The starting design is a 74-residue minibinder that rests a helix and several strands against its target, a lipocalin-like domain-containing protein from Bacteroidota.

Target sequence: MKTLTNLLFLMLITLSLSCSKNDSLANRENTNNNSTNVENSNNTNYDTLCTFQSIVLDTSDLVSINKTSIIYNWKLIAYADLSDCSFITEPKDIEKSVEINFKDSENVSGHTLGNTFEGKYLIQNDSIQFIDLLITLVKEPEWGEKFTYAIYNSDLVTIKNDTLIIYYSQSKKAMIFSKQ

Starting binder sequence: MLYGMRFSSLEALISFVSDLAEEFGLDAKMRQVKAKDEDGEQEFEIELSKGDSSFYMLFEKKDGKAYLIGAYPE

Predicted starting complex, target first:
Amino acid sequence: MKTLTNLLFLMLITLSLSCSKNDSLANRENTNNNSTNVENSNNTNYDTLCTFQSIVLDTSDLVSINKTSIIYNWKLIAYADLSDCSFITEPKDIEKSVEINFKDSENVSGHTLGNTFEGKYLIQNDSIQFIDLLITLVKEPEWGEKFTYAIYNSDLVTIKNDTLIIYYSQSKKAMIFSKQ
Amino acid sequence: MLYGMRFSSLEALISFVSDLAEEFGLDAKMRQVKAKDEDGEQEFEIELSKGDSSFYMLFEKKDGKAYLIGAYPE
Repeated sequence: MKTLTNLLFLMLITLSLSCSKNDSLANRENTNNNSTNVENSNNTNYDTLCTFQSIVLDTSDLVSINKTSIIYNWKLIAYADLSDCSFITEPKDIEKSVEINFKDSENVSGHTLGNTFEGKYLIQNDSIQFIDLLITLVKEPEWGEKFTYAIYNSDLVTIKNDTLIIYYSQSKKAMIFSKQ
Repeated sequence: MLYGMRFSSLEALISFVSDLAEEFGLDAKMRQVKAKDEDGEQEFEIELSKGDSSFYMLFEKKDGKAYLIGAYPE
């Protein structure tokens, strides 16, 4: 279809032109070296234990999980940033949830608020890797959109009682799930 | 021209693609085509489609950034 191809080429040309001025889209994460007091915030975040609903989010002493314990459907209840112990919790007025279903020892599927996904996963000790993960990219609220990049950046996993924790972005952040 | 496209993070890429798909009424999918290796490198394929037509973009994630490395029609 030439119309779609032409449109996409025009979009790609626009992207190339805006690459040098992409401060609103592609460069939001362009971290500042001009930050005011970067090293001066009490740098104790190294050893500060972040806690969500009495669950300690500590990656220094993770142990291997029982692989069969993950084979359930899990609902996302929070995103955590371990650098400052901040949390984003599930909005109260959404009609759908973000859920991940570990179907068996190698297959995973689920949905966000507006998207679906499926693929495979591999757990080795305390690490987790998603393989061949296919996710649709319908525009959706941040609660669901954040899952998409978080899941692709997953690295560690643990289960504490009925809480699944998947760490991502070099284990500096976490997704927190409850059993369904 | 295609090789000038880069994003500061995977988050930026995902947000851009979903915004683009909404703006132009496209279906968009993202598929991991090379899982994270020992160096943390990954490859992703973005499919944009409308009707029976599809367009694919291949991105490499390296050092936290995403770089366009290929683009092709179906």

The binder's first strand pairs backbone to backbone with target L133, I135 and L137. Its helix lies against target K139, E145, T148, Y149 and Y152, while several nonpolar side chains meet the target's N-terminal helix. All structures and outcomes here are predicted by computation, and none has been checked by experiment.

Each trial mutates the parent, the best design so far. Residues belong to the binder unless labelled as the target's.

## Trial 1

True or false: with L to M at position 2, R to E at 6, I to F at 14 and F to M at 24, the binder binds less tightly than the parent?

Prediction: True, far less tightly. In the parent, I14 packs against target T148 and Y149, and F24 against target L7 and M11, while L2 and R6 make no lasting contact. The variant cannot be placed reliably. Disturbed nonpolar packing is plausible, but no single mutation can be blamed.

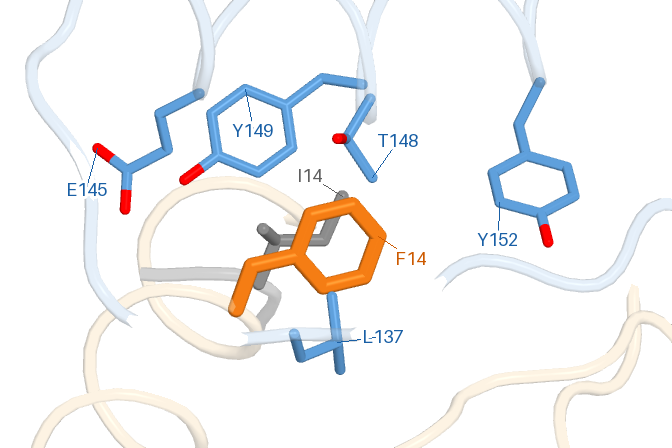
I to F at position 14 near target T148 and Y149, with the old side chain gray, the new one orange and target residues blue. The close-ups each come from a single predicted structure, whose polar contacts are dashed; some don't hold up in repeat predictions, and the text doesn't count them.

## Trial 2

Does combining E to S at position 11, R to A at 31, A to V at 35 and F to Y at 55 weaken or strengthen the association?

Prediction: It weakens it greatly. The binder adopts a different pose. Position 11 leaves target Y149 to hydrogen-bond with target D162 and T163, and position 31 moves from target L134 to target F87. Y55 lacks the packing of F55 against target L8 and L12, and position 35 stays marginal. The new contacts apparently do not make up for the old.

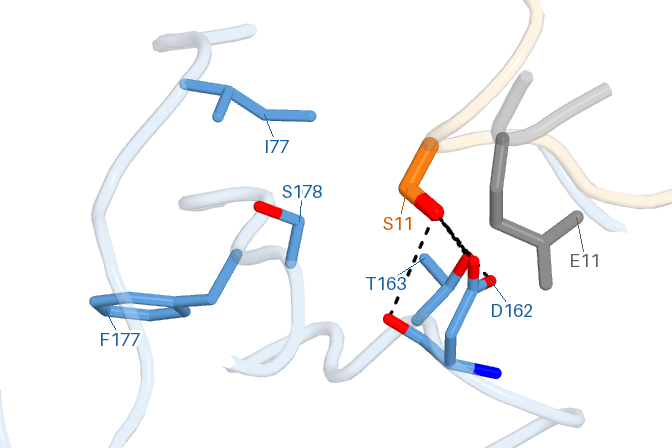
E to S at position 11 near target D162, T163 and S178, with the old binder laid onto the new pose.

## Trial 3

Relative to the parent, would L to F at position 10 be expected to raise or lower binding?

Prediction: Lower it, most likely, and by a lot. Both side chains reach from the helix to target Y149 and Y152, so the contacts do not explain the drop. Perhaps the larger, rigid ring fits poorly against these tyrosines.

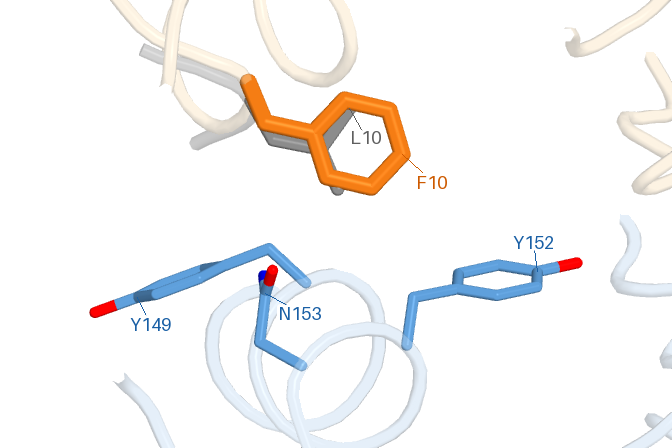
L to F at position 10, beside target Y149, Y152 and N153.

## Trial 4

Good or bad for binding: L to Y at position 10, M to Q at 30, R to Y at 31 and K to R at 50?

Prediction: Very bad. No dependable binding arrangement emerges. In the parent, L10 and M30 both lean on target Y152, R31 lies against target L134, and K50 grazes target L4. A ring at 10 echoes trial 3, and a polar amide at 30 may suit its surroundings poorly, but neither effect is isolated here.

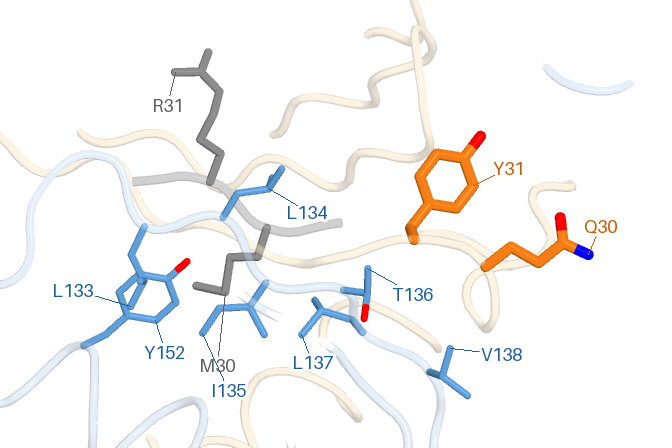
M to Q at position 30 and R to Y at 31, laid onto the parent's pose beside target L133 through V138 and Y152.

## Trial 5

Following E to Y at position 11, A to E at 12, S to R at 15 and P to E at 73, how does binding compare with the parent's?

Prediction: It is better, and this variant becomes the parent. E11 sits near the like-charged target E29. Y11 removes that charge, keeps the packing against target Y149 and hydrogen-bonds to target E145. Where S15 hardly reaches that glutamate, R15 forms a salt bridge with it. E73 gains contact with target T5, while E12 only brushes target N27. Elsewhere, E22 gains a salt bridge to target K139, and M5 loses target L15. Better pairing around target E145 is a likely reason, though the four mutations share the credit.

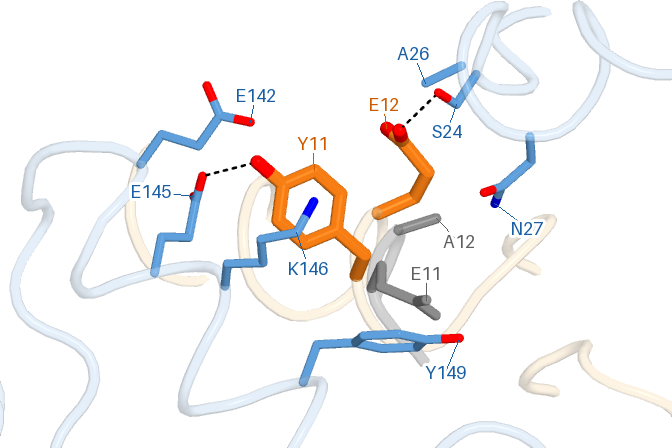
E to Y at position 11 and A to E at 12, near target N27, E145 and Y149.

## Trial 6

True or false: K to Q at position 61 makes the binder bind less tightly than the parent?

Prediction: False; it binds more tightly, and the mutation is carried forward. Either residue on this third strand hydrogen-bonds to target N153, so the benefit may be indirect. Q32 gains packing against target D132 and a hydrogen bond to the backbone of target L133, and K36 now meets target N153.

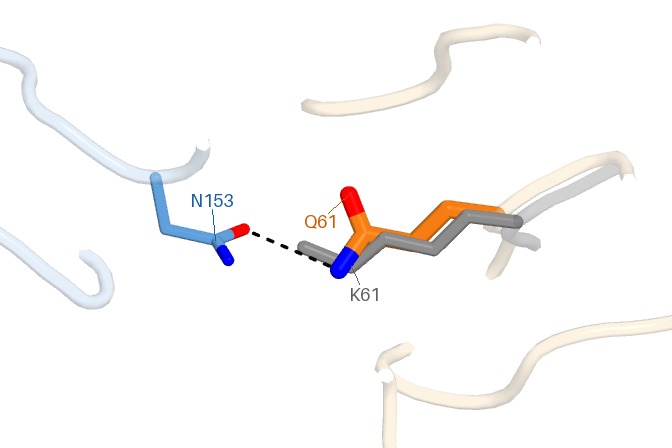
K to Q at position 61, beside target N153.

## Trial 7

Does S to T at position 9, with S to A at 53, weaken or strengthen the association?

Prediction: It does neither, and the parent stays. Loop position 9 makes no steady contact either way. A53 gives up the contact of S53 with target L4, and L10 slips off target Y152, with no evident net cost.

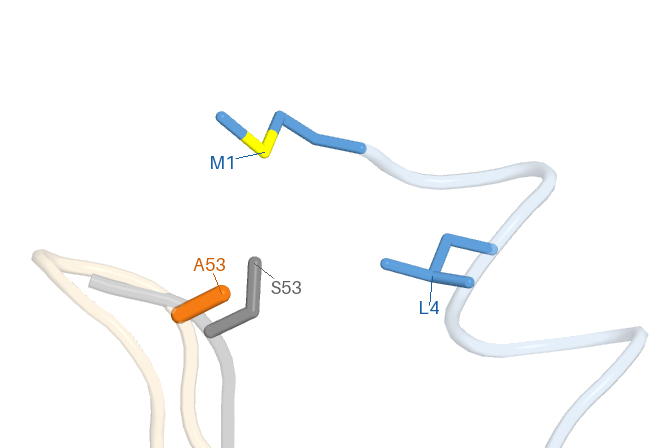
S to A at position 53, near target M1 and L4.

## Trial 8

Would L to D at position 10, E to G at 12, R to K at 15 and L to K at 48 be expected to raise or lower binding?

Prediction: Lower it sharply, most likely. The variant has no trustworthy pose. Charges replace leucines that meet target Y149 and Y152 (position 10) and target L8 (position 48), and burying charge is costly. Glycine may also loosen the helix, and lysine may not reproduce the bridge from R15 to target E145.

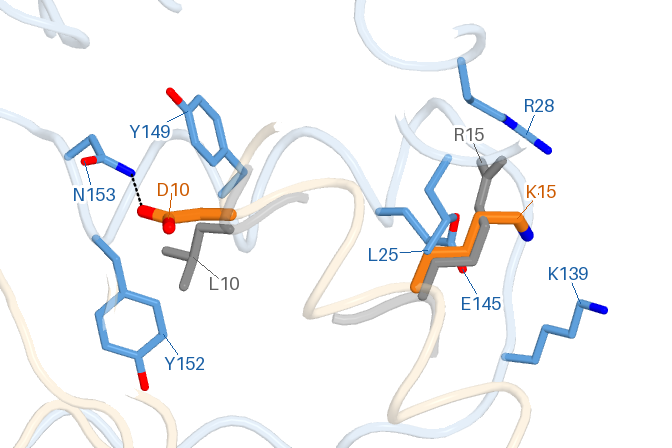
R to K at position 15 and L to D at 10, near target E145, Y149 and Y152.

## Trial 9

Good or bad for binding: F to A at position 24, M to R at 30, Q to D at 42 and E to R at 73?

Prediction: Bad, by a wide margin. With the variant's placement uncertain, only the parent's contacts offer clues. Alanine removes the ring that meets target L7 and M11, arginine at 30 brings charge toward target L137 and Y152, and aspartate cannot donate a hydrogen bond to the backbone of target Y152 as Q42 does. The hydrogen bond from E73 to target T5 is also at risk.

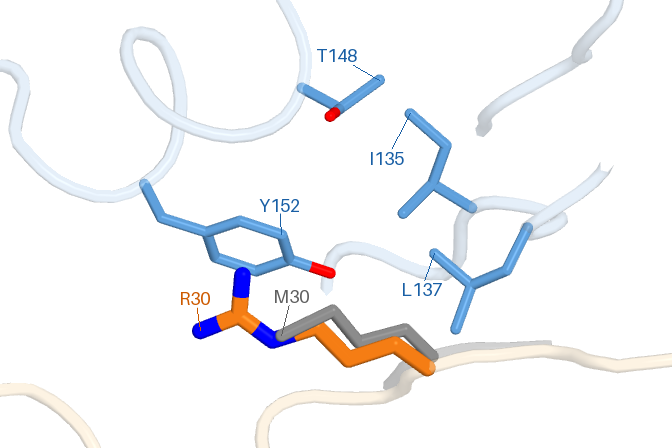
M to R at position 30, among target I135, L137, T148 and Y152.

## Trial 10

Following F to L at position 24, M to L at 30, E to K at 60 and Q to K at 61, how does binding compare with the parent's?

Prediction: It is much worse. L24 loses the hold of F24 on target L7 and M11. L30 keeps the contacts of M30, and position 60 stays off the interface. K61 still bonds to target N153 but reverses trial 6, and the Q32 contacts gained there disappear, as does a backbone hydrogen bond from K36 to target Q129. Positions 24 and 61 are thus plausible contributors.

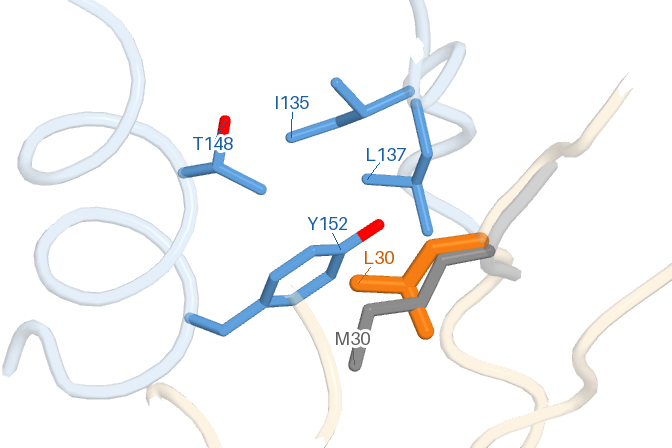
M to L at position 30, among target I135, L137, T148 and Y152.

## Trial 11

True or false: with K to L at position 36 and F to V at 44, the binder binds less tightly than the parent?

Prediction: False; it binds more tightly, and both mutations are kept. In its loop, L36 retains contact with target Q129 and N153 but drops a hydrogen bond to target S154. On the second strand, the smaller V44 still touches target Y152. M30 gains packing against target I135, and F55 against target F9, while Q32 loses a hydrogen bond to target F130. The pair may let the nonpolar surfaces settle closer together.

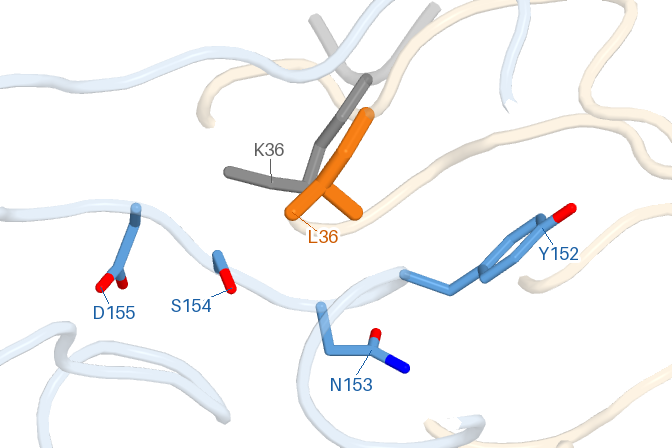
K to L at position 36, beside target Y152, N153 and S154.

## Trial 12

Does E to Y at position 74 weaken or strengthen the association?

Prediction: It does neither, so the mutation is not kept. Neither side chain at the binder's C terminus holds a lasting contact with the target, which probably explains the indifference.

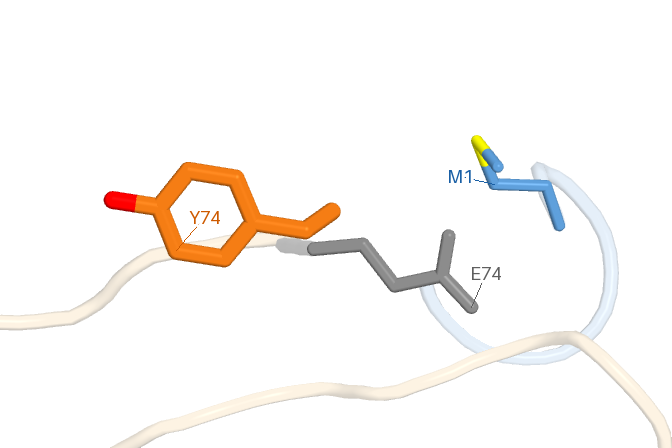
E to Y at position 74, shown with target M1.

## Trial 13

Relative to the parent, would E to L at position 73 be expected to raise or lower binding?

Prediction: Neither; binding likely stays about the same, and the parent is retained. On the fourth strand, E73 rests against target T5, whereas L73 only skims target N6. A salt bridge between R6 and target D23 also disappears, suggesting that neither contact is essential.

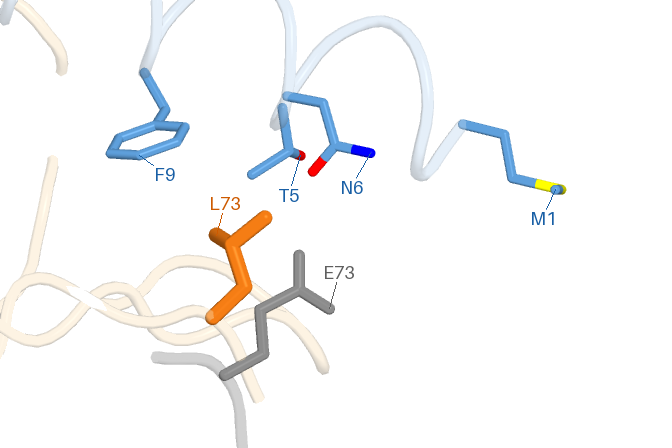
E to L at position 73, near target T5, N6 and F9.

## Trial 14

Good or bad for binding: R to Q at position 15, F to D at 24, Q to Y at 32 and K to L at 50?

Prediction: Very bad. Q15 trades the salt bridge with target E145 for a hydrogen bond, and the charged D24 loses packing against target M11. Y32 keeps its backbone pairing but lacks the side-chain hydrogen bonds of Q32 to target D132 and L133. The binder shifts, and its loop loses contact with target Q129. New packing along the target's N-terminal region, including L50 against target T3, apparently cannot compensate.

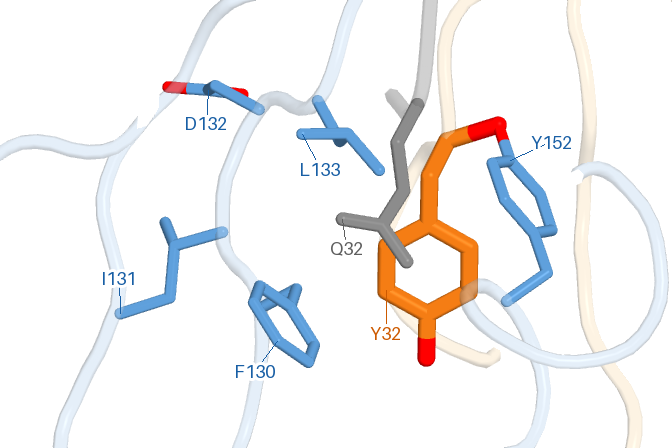
Q to Y at position 32, beside target D132, L133 and Y152.

## Trial 15

Following R to S at position 6 and D to S at 19, how does binding compare with the parent's?

Prediction: It is comparable, and the parent stays. The serines give up salt bridges from loop residue R6 to target D23 and from helix residue D19 to target K139, leaving only glancing contacts. Such bridges may add little when water can satisfy the charges instead.

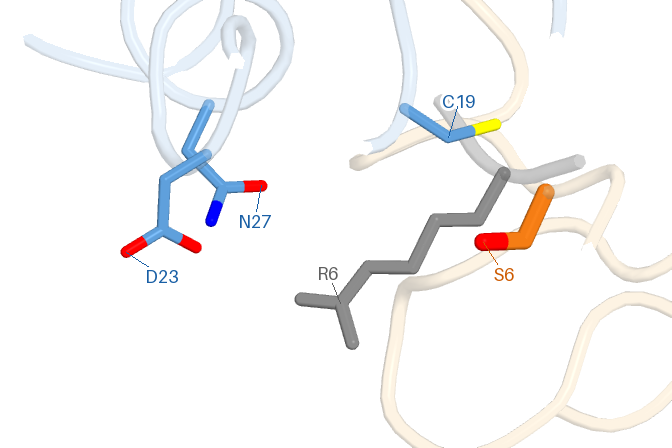
R to S at position 6, near target C19, D23 and N27.

## Trial 16

True or false: M to Y at position 30 makes the binder bind less tightly than the parent?

Prediction: True, far less tightly. Y30 preserves the backbone hydrogen bonds and the packing against target L137 and Y152, but no longer packs against target I135. L10 also loses target Y152, and Q32 loses some contact with target D132 and L133. The bulky ring probably displaces neighbours where flexible methionine fits.

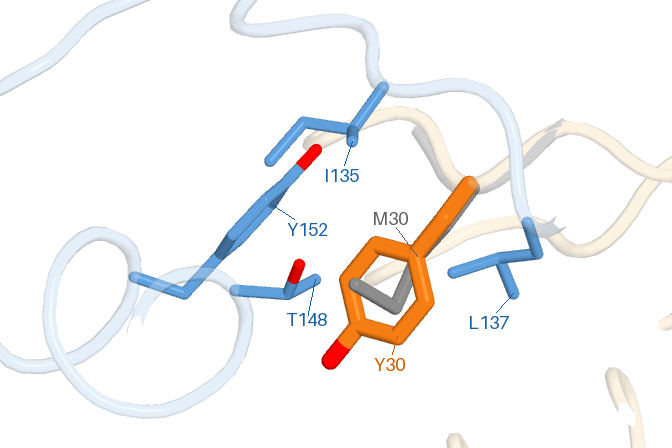
M to Y at position 30, among target I135, L137, T148 and Y152.

## What this target wants

The best design comes from trial 11 and is predicted to bind far better than the start, with a confidently modelled interface. It carries Y11, E12, R15, L36, V44, Q61 and E73.

Final binder sequence: MLYGMRFSSLYELIRFVSDLAEEFGLDAKMRQVKALDEDGEQEVEIELSKGDSSFYMLFEQKDGKAYLIGAYEE

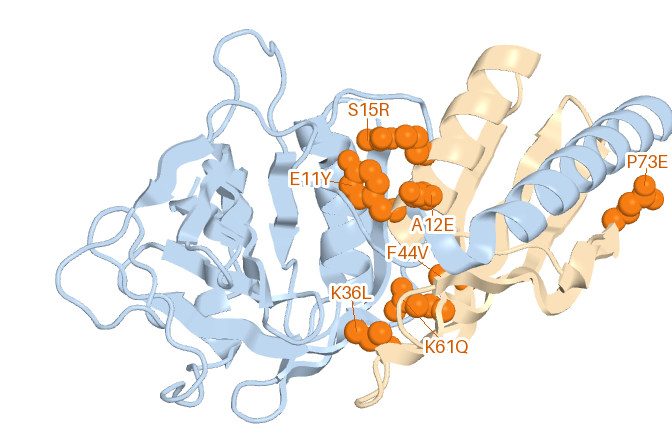
The whole final complex, with the target pale blue, the binder pale orange and side chains that differ from the start as orange spheres.

The predictions favor a strand that pairs with the target through positions 28, 30 and 32, and moderately sized nonpolar side chains around target Y149 and Y152. Single mutations support leucine over phenylalanine at 10, methionine over tyrosine at 30, and glutamine over lysine at 61.

Grouped mutations give less direct support to tyrosine at 11 and arginine at 15 facing target E145, and to leucine at 36 together with valine at 44. They also suggest keeping the hydrogen-bonding Q32, the nonpolar I14, and F24 and F55 against the target's N-terminal helix. Positions 6, 9, 19, 53, 73 and 74 tolerate the substitutions tried.

The predictions argue against aromatic rings at 10 and 30 and, less certainly, against placing charge at the nonpolar contacts made by positions 10, 24, 30 and 48.